# Side-chain swaps in an antibody Fv against molybdopterin synthase sulfur carrier subunit

The target was the molybdopterin synthase sulfur carrier subunit from Bacteroidota.

Target sequence: MNIKILLFGVTRDMIGESTLDIQVSEGQNVGEMLEDLKTRFPELSKLRSLLVAVNDEYAEEGKVLNQSDEIALIPPVSGG

Starting Fv, numbered sequentially along each chain: VH: QVQLKQSGPGLVQPGGSLSITCTVSGFSLTSKNVHWVRQSPGKGLEWLGVIWWNGDTDYNTPFTSRLSINKDNSKSQVFFKMNSLQSNDTAIYYCARAAQYYFQPLNYWGQGTLVTVSA VL: DIQMTQSPVILSVSPGERVSFSCRASQSVSDFLHWYQQRTNGSPRLLIKYESALESGIPSRFSGSGSGTDFTLSINSVESEDIADYYCQQSYSLPYTFGAGTKLELK

The two are predicted to dock like this:
Amino acid sequence: MNIKILLFGVTRDMIGESTLDIQVSEGQNVGEMLEDLKTRFPELSKLRSLLVAVNDEYAEEGKVLNQSDEIALIPPVSGG
Amino acid sequence: QVQLKQSGPGLVQPGGSLSITCTVSGFSLTSKNVHWVRQSPGKGLEWLGVIWWNGDTDYNTPFTSRLSINKDNSKSQVFFKMNSLQSNDTAIYYCARAAQYYFQPLNYWGQGTLVTVSA
Amino acid sequence: DIQMTQSPVILSVSPGERVSFSCRASQSVSDFLHWYQQRTNGSPRLLIKYESALESGIPSRFSGSGSGTDFTLSINSVESEDIADYYCQQSYSLPYTFGAGTKLELK
Repeated sequence: MNIKILLFGVTRDMIGESTLDIQVSEGQNVGEMLEDLKTRFPELSKLRSLLVAVNDEYAEEGKVLNQSDEIALIPPVSGG
Repeated sequence: QVQLKQSGPGLVQPGGSLSITCTVSGFSLTSKNVHWVRQSPGKGLEWLGVIWWNGDTDYNTPFTSRLSINKDNSKSQVFFKMNSLQSNDTAIYYCARAAQYYFQPLNYWGQGTLVTVSA
Repeated sequence: DIQMTQSPVILSVSPGERVSFSCRASQSVSDFLHWYQQRTNGSPRLLIKYESALESGIPSRFSGSGSGTDFTLSINSVESEDIADYYCQQSYSLPYTFGAGTKLELK
């Protein structure tokens, strides 16, 4: 299935796009998606942390992705 | 369905206090942030403060001495209190939701509460 | 505080015309610039987030562009329901600040 990821701030700068379309397997979770992204964009591994928001809230690595989900990459905040 | 519903309009005497309750539904106050914004003819849209998902607050500098924002997560209520109102505090006051993180826009708004401070 | 300056104050258009709204920040806000619509007697409604990302449920005739300090909201074919006030807002730093708005009206 094809999903769209919102990028802003430093993640938009690192990837060079405001949105990214990626292909994910049925049943793939947030953690697996992040590992695929870090493989494709190694610069993301330089971030102190990188969180995922699904439908406006932080998502655990085990959350299964759905085609209707709104997904964003959340870079670290200072002082965190 | 996400909703923010505000307590009704207020008439306040100069020097008086304003209290607005924002009751939310369709989301948890532990996973989203609630901001307060007012709108007046003189200053347009003006950000007043925020209560974050974890209960921390930030206030716009001119209001720090007279504004208090609190919440009750179990009742899905956010409480806005402002003291020492003057005529230039006459405005429509809004509560608005942002996603669980910093630097987020205000994606759902309450209906607004008209507050009039008599001269 | 970061000042947001919108121009023009009023846009008068006919249905079907393309229209653009300008917003300028007093310092860079990166892509943390958002656009809101407010109809008469309504609350603000988020249209565009992060400079160019369309909020869910917003018609595709709305688009955003720009970066840093200069931003544009566009409607490629104005409809009567688009008659409203439009505001830009930065979330780069607290306090959040808004522009003074641009009124879109029919000729």

All structures and binding effects were computed rather than measured, and they may be mistaken.

## 1. VH Q100K

Relative to the starting design, VH Q100K made the Fv a poorer predicted binder and was dropped. In CDR-H3, Gln100 had packed on target Glu57 and Tyr58 and hydrogen-bonded to the backbone of target Asp56 and Tyr58. The mutant could not be placed reliably. Lysine might seem suited to this acidic loop, but glutamine's neutral amide probably fitted better.

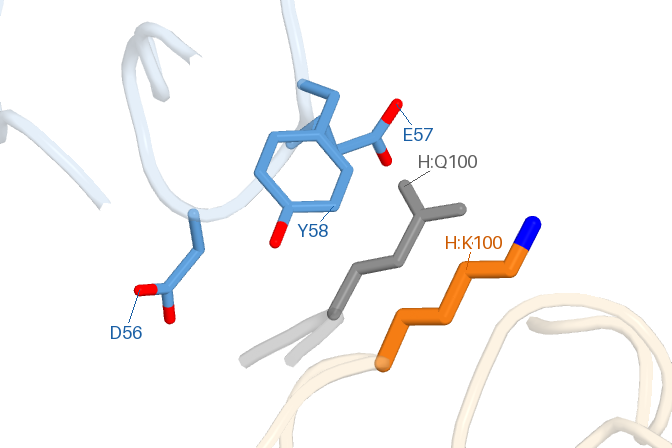
VH Q100K beside target Asp56, Glu57 and Tyr58, with the old side chain in gray, the new in orange and target residues in blue. Dashes in these pictures mark polar contacts in a single prediction; some don't hold up in repeat predictions, and the text doesn't count them.

## 2. VH Y101F and N107Q

With VH Y101F and N107Q, the Fv ended up binding worse in the prediction, and neither swap was kept. Both lay in CDR-H3, where Tyr101 had packed on target Tyr58 and Ile74, and Asn107 had hydrogen-bonded to target Asp56. One swap removed a hydroxyl and the other lengthened an amide side chain. No dependable complex emerged, and their effects could not be separated.

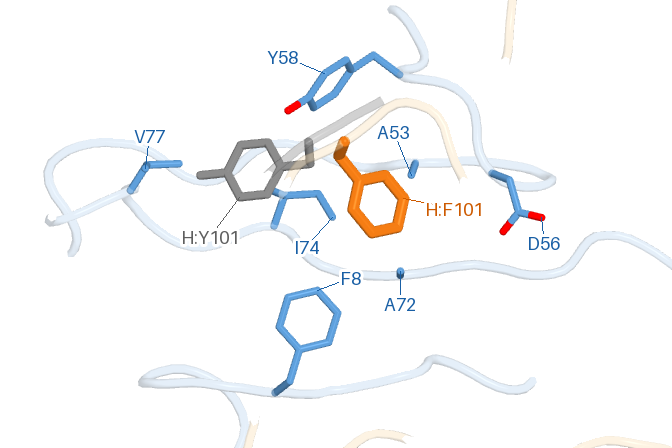
VH Y101F with target Phe8, Ala53, Asp56, Tyr58, Ala72, Ile74 and Val77.

## 3. VL S52Q

Carrying VL S52Q, the Fv formed a predicted interaction that roughly matched that of the starting design, which was retained. Ser52 in CDR-L2 had only grazed target Arg12 and Ser18. The longer glutamine packed on Ser18 and hydrogen-bonded to it, but such a bond may do little more than replace one to water.

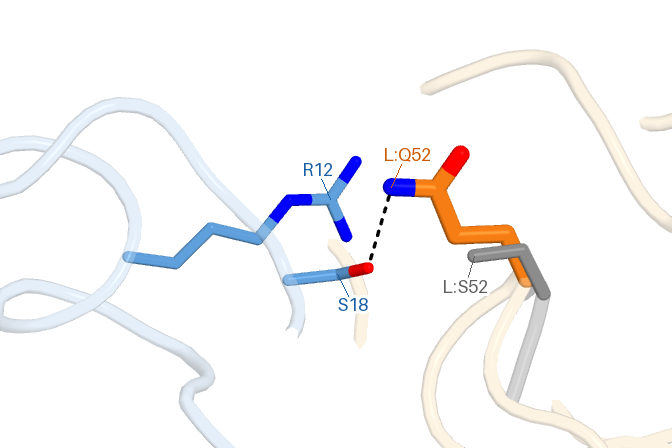
VL S52Q near target Arg12 and Ser18.

## 4. VL S52P

Here VL S52P kept computed binding steady and was not adopted. Proline packed on target Ser18, which serine had hardly reached. VL Glu51 traded its salt bridge with target Arg12 for a backbone hydrogen bond, and VH Tyr101 gained packing on target Asp56. VL position 52 appeared to tolerate quite different side chains.

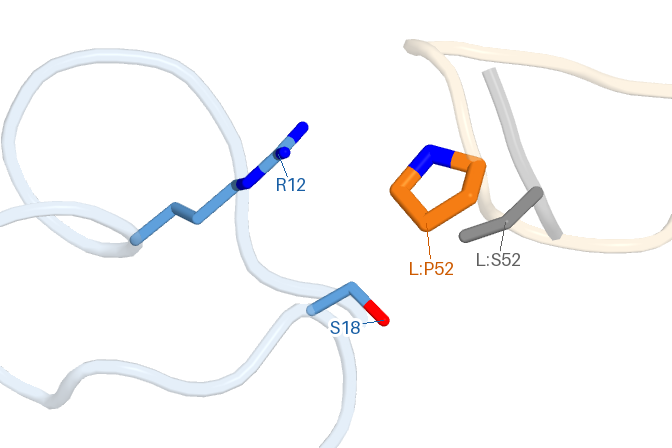
VL S52P near target Arg12 and Ser18.

## 5. VH Y101I

The swap VH Y101I loosened the modelled hold on the target and was discarded. Isoleucine gave no trustworthy pose. Although hydrophobic, this branched side chain probably could not reproduce the packing of a flat ring on target Tyr58 and Ile74.

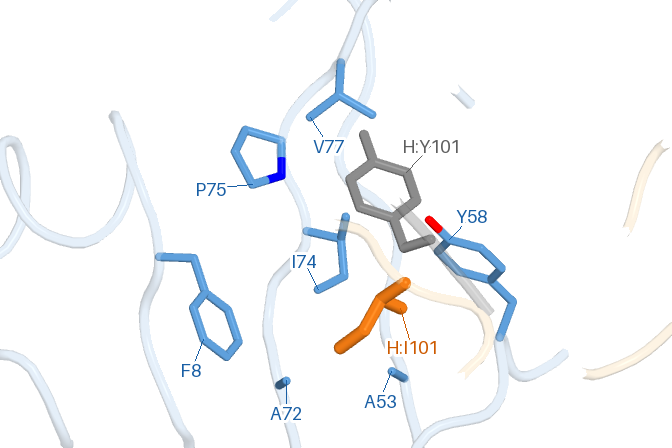
VH Y101I with target Phe8, Ala53, Tyr58, Ala72, Ile74, Pro75 and Val77.

## 6. VL D31A and Y50E

For the VL D31A and Y50E mutant, binding was expected to be weaker than that of the starting design, which stayed. Asp31 in CDR-L1 had packed on target Phe8 and Arg12, hydrogen-bonded to the Gly9 backbone and formed a salt bridge with Arg12. Tyr50 in CDR-L2 had rested on target Leu6 and Phe8. The mutant's placement was uncertain. Losing the polar group or putting a charge against hydrophobic residues could each have been responsible.

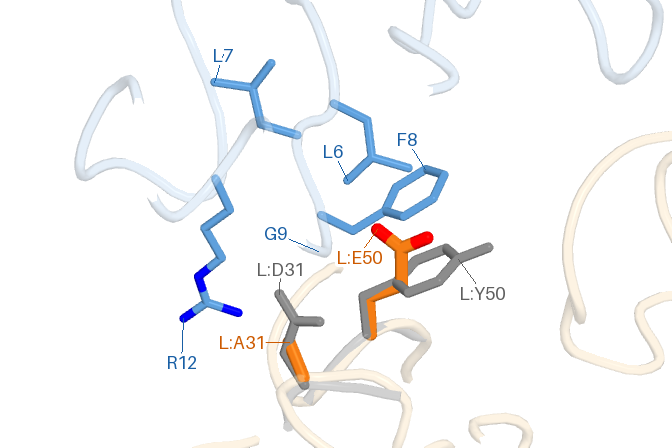
VL D31A and Y50E, laid onto the earlier design's pose, with target Leu6, Leu7, Phe8, Gly9 and Arg12.

## 7. VL E51M and S56A

Relative to the starting design, VL E51M and S56A in CDR-L2 gave an equivalent predicted binder and were not kept. Methionine only brushed target Arg12, with which Glu51 had formed a salt bridge, and alanine lost the faint contact of Ser56 with target Glu70. VL Ser52 gained a hydrogen bond to Arg12, which may have compensated.

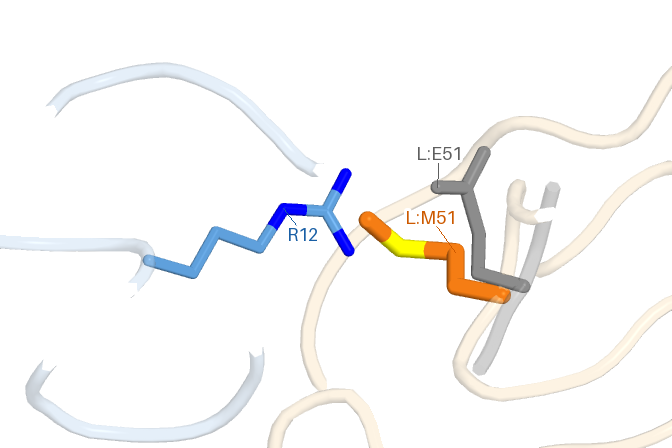
VL E51M beside target Arg12.

## 8. VH Y102P

With VH Y102P, the Fv ended up binding better in the prediction, and this mutant became the best design so far. Tyr102 in CDR-H3 had scarcely met target Val77, and proline only skimmed Tyr58 and Val77, so direct contacts explained little. Neighbouring VH Tyr101 gained packing on target Asp56. Proline restricts the backbone and may have held the loop in a favorable shape.

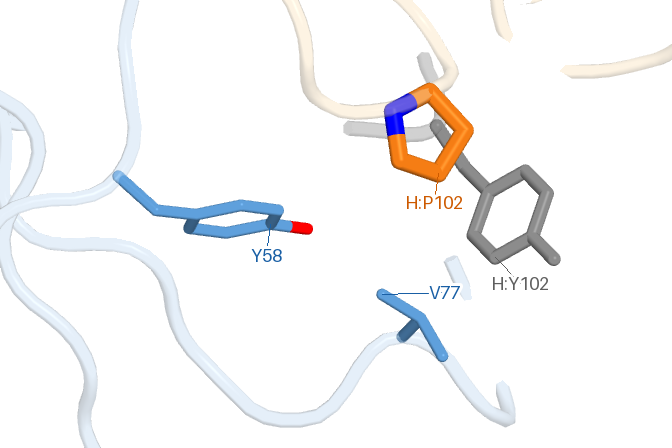
VH Y102P near target Tyr58 and Val77.

## 9. VH R97N

Carrying VH R97N, the Fv formed a weaker predicted interaction than the best design so far, so arginine stayed. Arg97, at the base of CDR-H3, had formed a salt bridge with target Asp56, whereas the short, neutral asparagine made no lasting contact. VH Lys32 switched its salt bridge from target Glu57 to Asp56, and VH Asn107 lost its hydrogen bond to Asp56. Arginine therefore seemed to organize the contacts around this carboxylate.

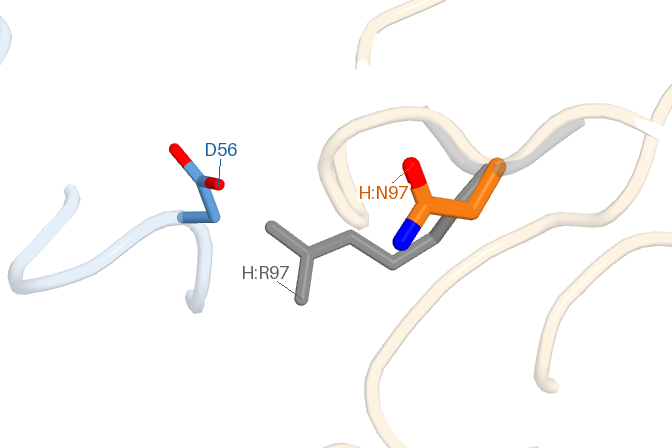
VH R97N beside target Asp56.

## 10. VH Q104I and VL Y92K

Here VH Q104I and VL Y92K lowered computed binding and were rejected. Gln104 in CDR-H3 had lightly touched target Phe8, and Tyr92 in CDR-L3 had lightly touched target Gly80. Neither replacement held a contact. Such small losses did not readily explain the outcome.

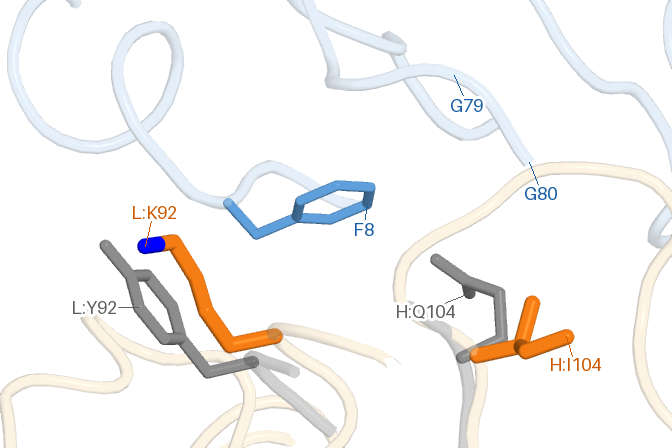
VL Y92K and VH Q104I with target Phe8, Gly79 and Gly80.

## 11. VH Y101L

The swap VH Y101L left the modelled hold much looser and was dropped. Tyr101 had by then packed on target Ala53, Asp56, Tyr58 and Ile74, while the leucine mutant had no reliable pose. As with isoleucine, hydrophobicity alone seemed insufficient, pointing to a need for an aromatic ring.

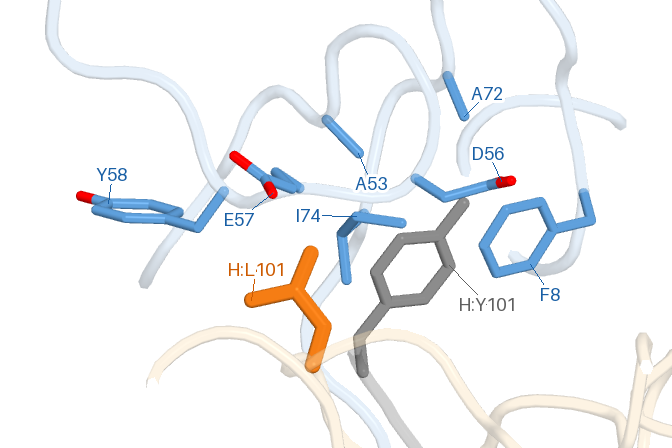
VH Y101L with target Phe8, Ala53, Asp56, Glu57, Tyr58, Ala72 and Ile74.

## 12. VL D31N and A53V

For the VL D31N and A53V mutant, binding was expected to be stronger, making it the best design so far. Asn31 gave up the salt bridge with target Arg12 but kept the packing and the bond to the Gly9 backbone. It added hydrogen bonds to target Ser18 and the Leu7 backbone, plausibly because an amide can donate as well as accept.

In CDR-L2, Val53 packed on target Leu6, Ser18 and Thr19, where alanine had made only glancing contact. VH Tyr101 gained packing on target Ala72, and VL Tyr50 lost a backbone hydrogen bond to Arg12. Either swap could have supplied the gain.

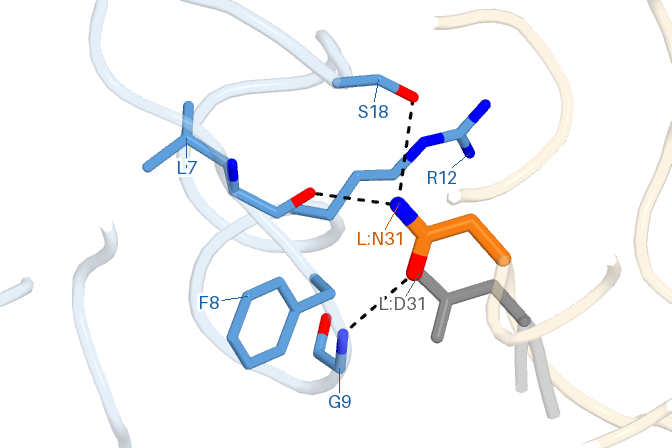
VL D31N with target Leu7, Phe8, Gly9, Arg12 and Ser18.

## 13. VL F32Y and S52D

Relative to the best design so far, VL F32Y and S52D made the Fv a better predicted binder, and both were carried forward. Tyr32 in CDR-L1 packed on target Phe8 and Gly9 as phenylalanine had. Asp52 hydrogen-bonded to target Ser18, which serine had only grazed. Glutamine had made a similar bond without benefit, so that bond alone was a doubtful explanation, and neither swap could be singled out.

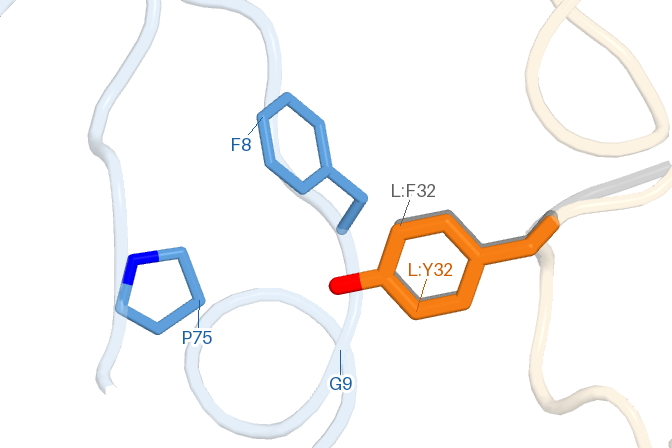
VL F32Y with target Phe8, Gly9 and Pro75.

## 14. VH K32L and Y101F

With VH K32L and Y101F, the Fv ended up with about the same predicted binding, and neither swap was adopted. Leu32 in CDR-H1 still packed on target Asp56 but lacked lysine's salt bridge with Glu57. Phe101 kept tyrosine's packing on target Phe8, Ala53, Asp56, Tyr58, Ala72 and Ile74. The hydroxyl thus seemed dispensable, casting suspicion on VH N107Q in mutant 2, although the backgrounds differed.

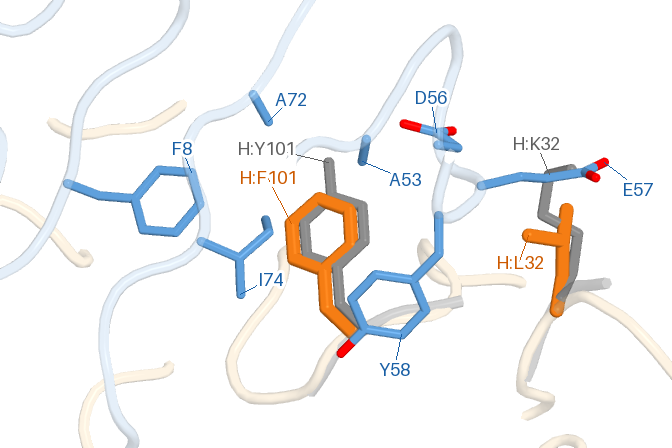
VH Y101F and K32L with target Phe8, Ala53, Asp56, Glu57, Tyr58, Ala72 and Ile74.

## 15. VH Q100D and VL N31S

Carrying VH Q100D and VL N31S, the Fv formed a far weaker predicted interaction than the best design so far, and both were discarded. Asp100 kept the backbone hydrogen bonds but lost packing on target Tyr58, and its charge probably repelled target Asp56 and Glu57. The smaller Ser31 lost the bond to the target Leu7 backbone and the packing on Phe8. Either loss could have dominated. VL Asp52 gained a salt bridge with target Arg12, and the backbone hydrogen bond of VL Tyr50 moved from target Ser18 to Arg12.

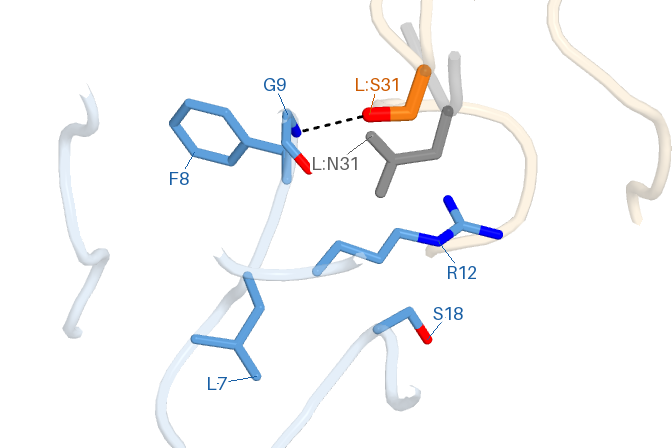
VL N31S with target Leu7, Phe8, Gly9, Arg12 and Ser18.

## 16. VH A99N and N107M

Here VH A99N and N107M in CDR-H3 sharply lowered computed binding and were not kept. Asn99 added a hydrogen bond to target Asp56, on which alanine had only packed, while Met107 lost asparagine's bond to that residue. VH Lys32 lost its packing on Asp56, VH Gln100 its backbone bond to Asp56, and VL Asn31 its bond to target Leu7, although VL Asp52 gained a salt bridge with target Arg12. Crowding at 99, loss of the amide at 107, or both may have unsettled the interface.

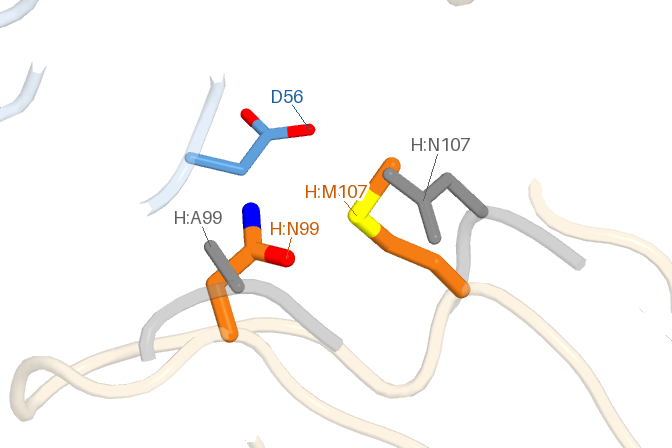
VH A99N and N107M around target Asp56.

## 17. VL Y32R

The swap VL Y32R made the modelled hold far looser and was dropped. Tyr32 had packed on target Phe8 and Gly9, but arginine only brushed Phe8, and VL Tyr50 lost its backbone hydrogen bond to target Ser18. A flexible, charged side chain apparently could not replace the flat surface that phenylalanine and tyrosine both offered.

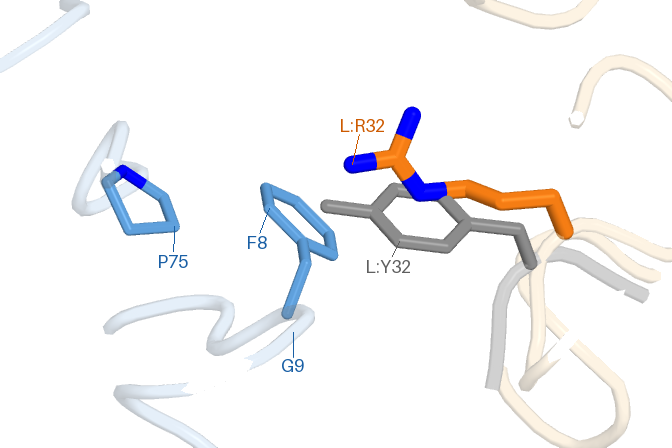
VL Y32R with target Phe8, Gly9 and Pro75.

## 18. VH A99D and VL Y50W

For the VH A99D and VL Y50W mutant, binding was expected to be much weaker, and the best design so far stood. Ala99 had packed on target Asp56, while Tyr50 had packed on target Leu6 and Phe8 and made a backbone hydrogen bond with Ser18. No credible pose was obtained. Aspartate may have repelled Asp56, and tryptophan may have been too bulky, but neither was tested alone.

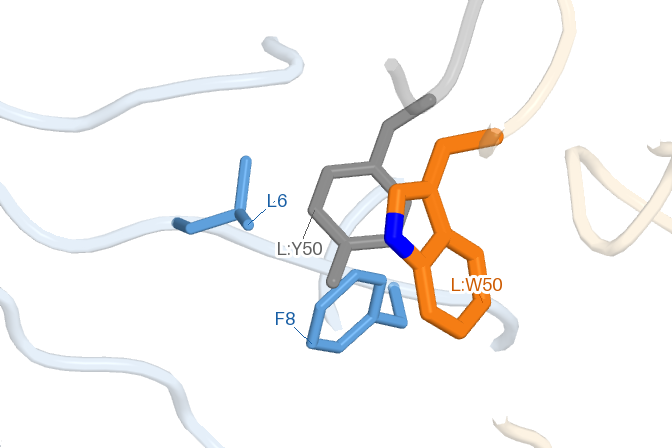
VL Y50W beside target Leu6 and Phe8.

## Final design and what the predictions favor

The best design overall was mutant 13, carrying VH Y102P and VL D31N, F32Y, S52D and A53V. It was predicted to bind far better than the starting Fv, with moderate confidence in its interface.

Final sequence: VH: QVQLKQSGPGLVQPGGSLSITCTVSGFSLTSKNVHWVRQSPGKGLEWLGVIWWNGDTDYNTPFTSRLSINKDNSKSQVFFKMNSLQSNDTAIYYCARAAQYPFQPLNYWGQGTLVTVSA VL: DIQMTQSPVILSVSPGERVSFSCRASQSVSNYLHWYQQRTNGSPRLLIKYEDVLESGIPSRFSGSGSGTDFTLSINSVESEDIADYYCQQSYSLPYTFGAGTKLELK

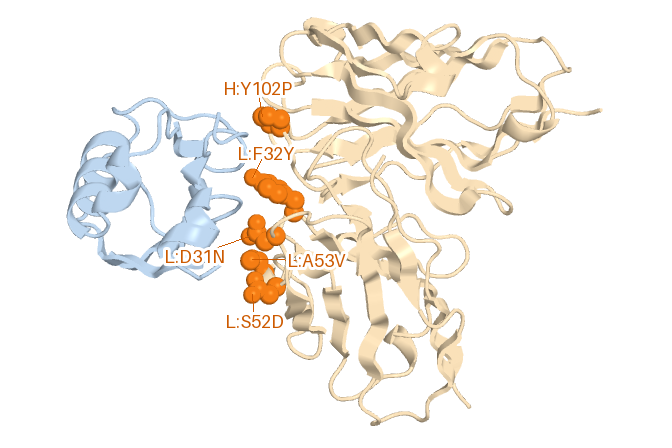
The final complex, with the target in pale blue, the binder in pale orange and side chains that differ from the start as orange spheres.

At the target's Asp56–Tyr58 loop, the predictions favored arginine at VH 97, glutamine at VH 100 and an aromatic ring at VH 101, which also reached target Ala53, Ala72 and Ile74. Proline at VH 102 helped, probably through loop shape. Alanine at VH 99 and asparagine at VH 107 were best retained, although they were changed only in paired swaps.

Around target Leu6–Gly9, the predictions favored an aromatic ring at VL 32. Paired swaps also supported tyrosine at VL 50, asparagine at VL 31, and valine at VL 53 against target Thr19. VL 52 was permissive, with aspartate in the best design, and the salt bridges from VH Lys32 and VL Glu51 appeared replaceable.

The predictions argued against aliphatic side chains at VH 101, arginine at VL 32, either charge at VH 100, and swaps that disturbed the contacts around target Asp56.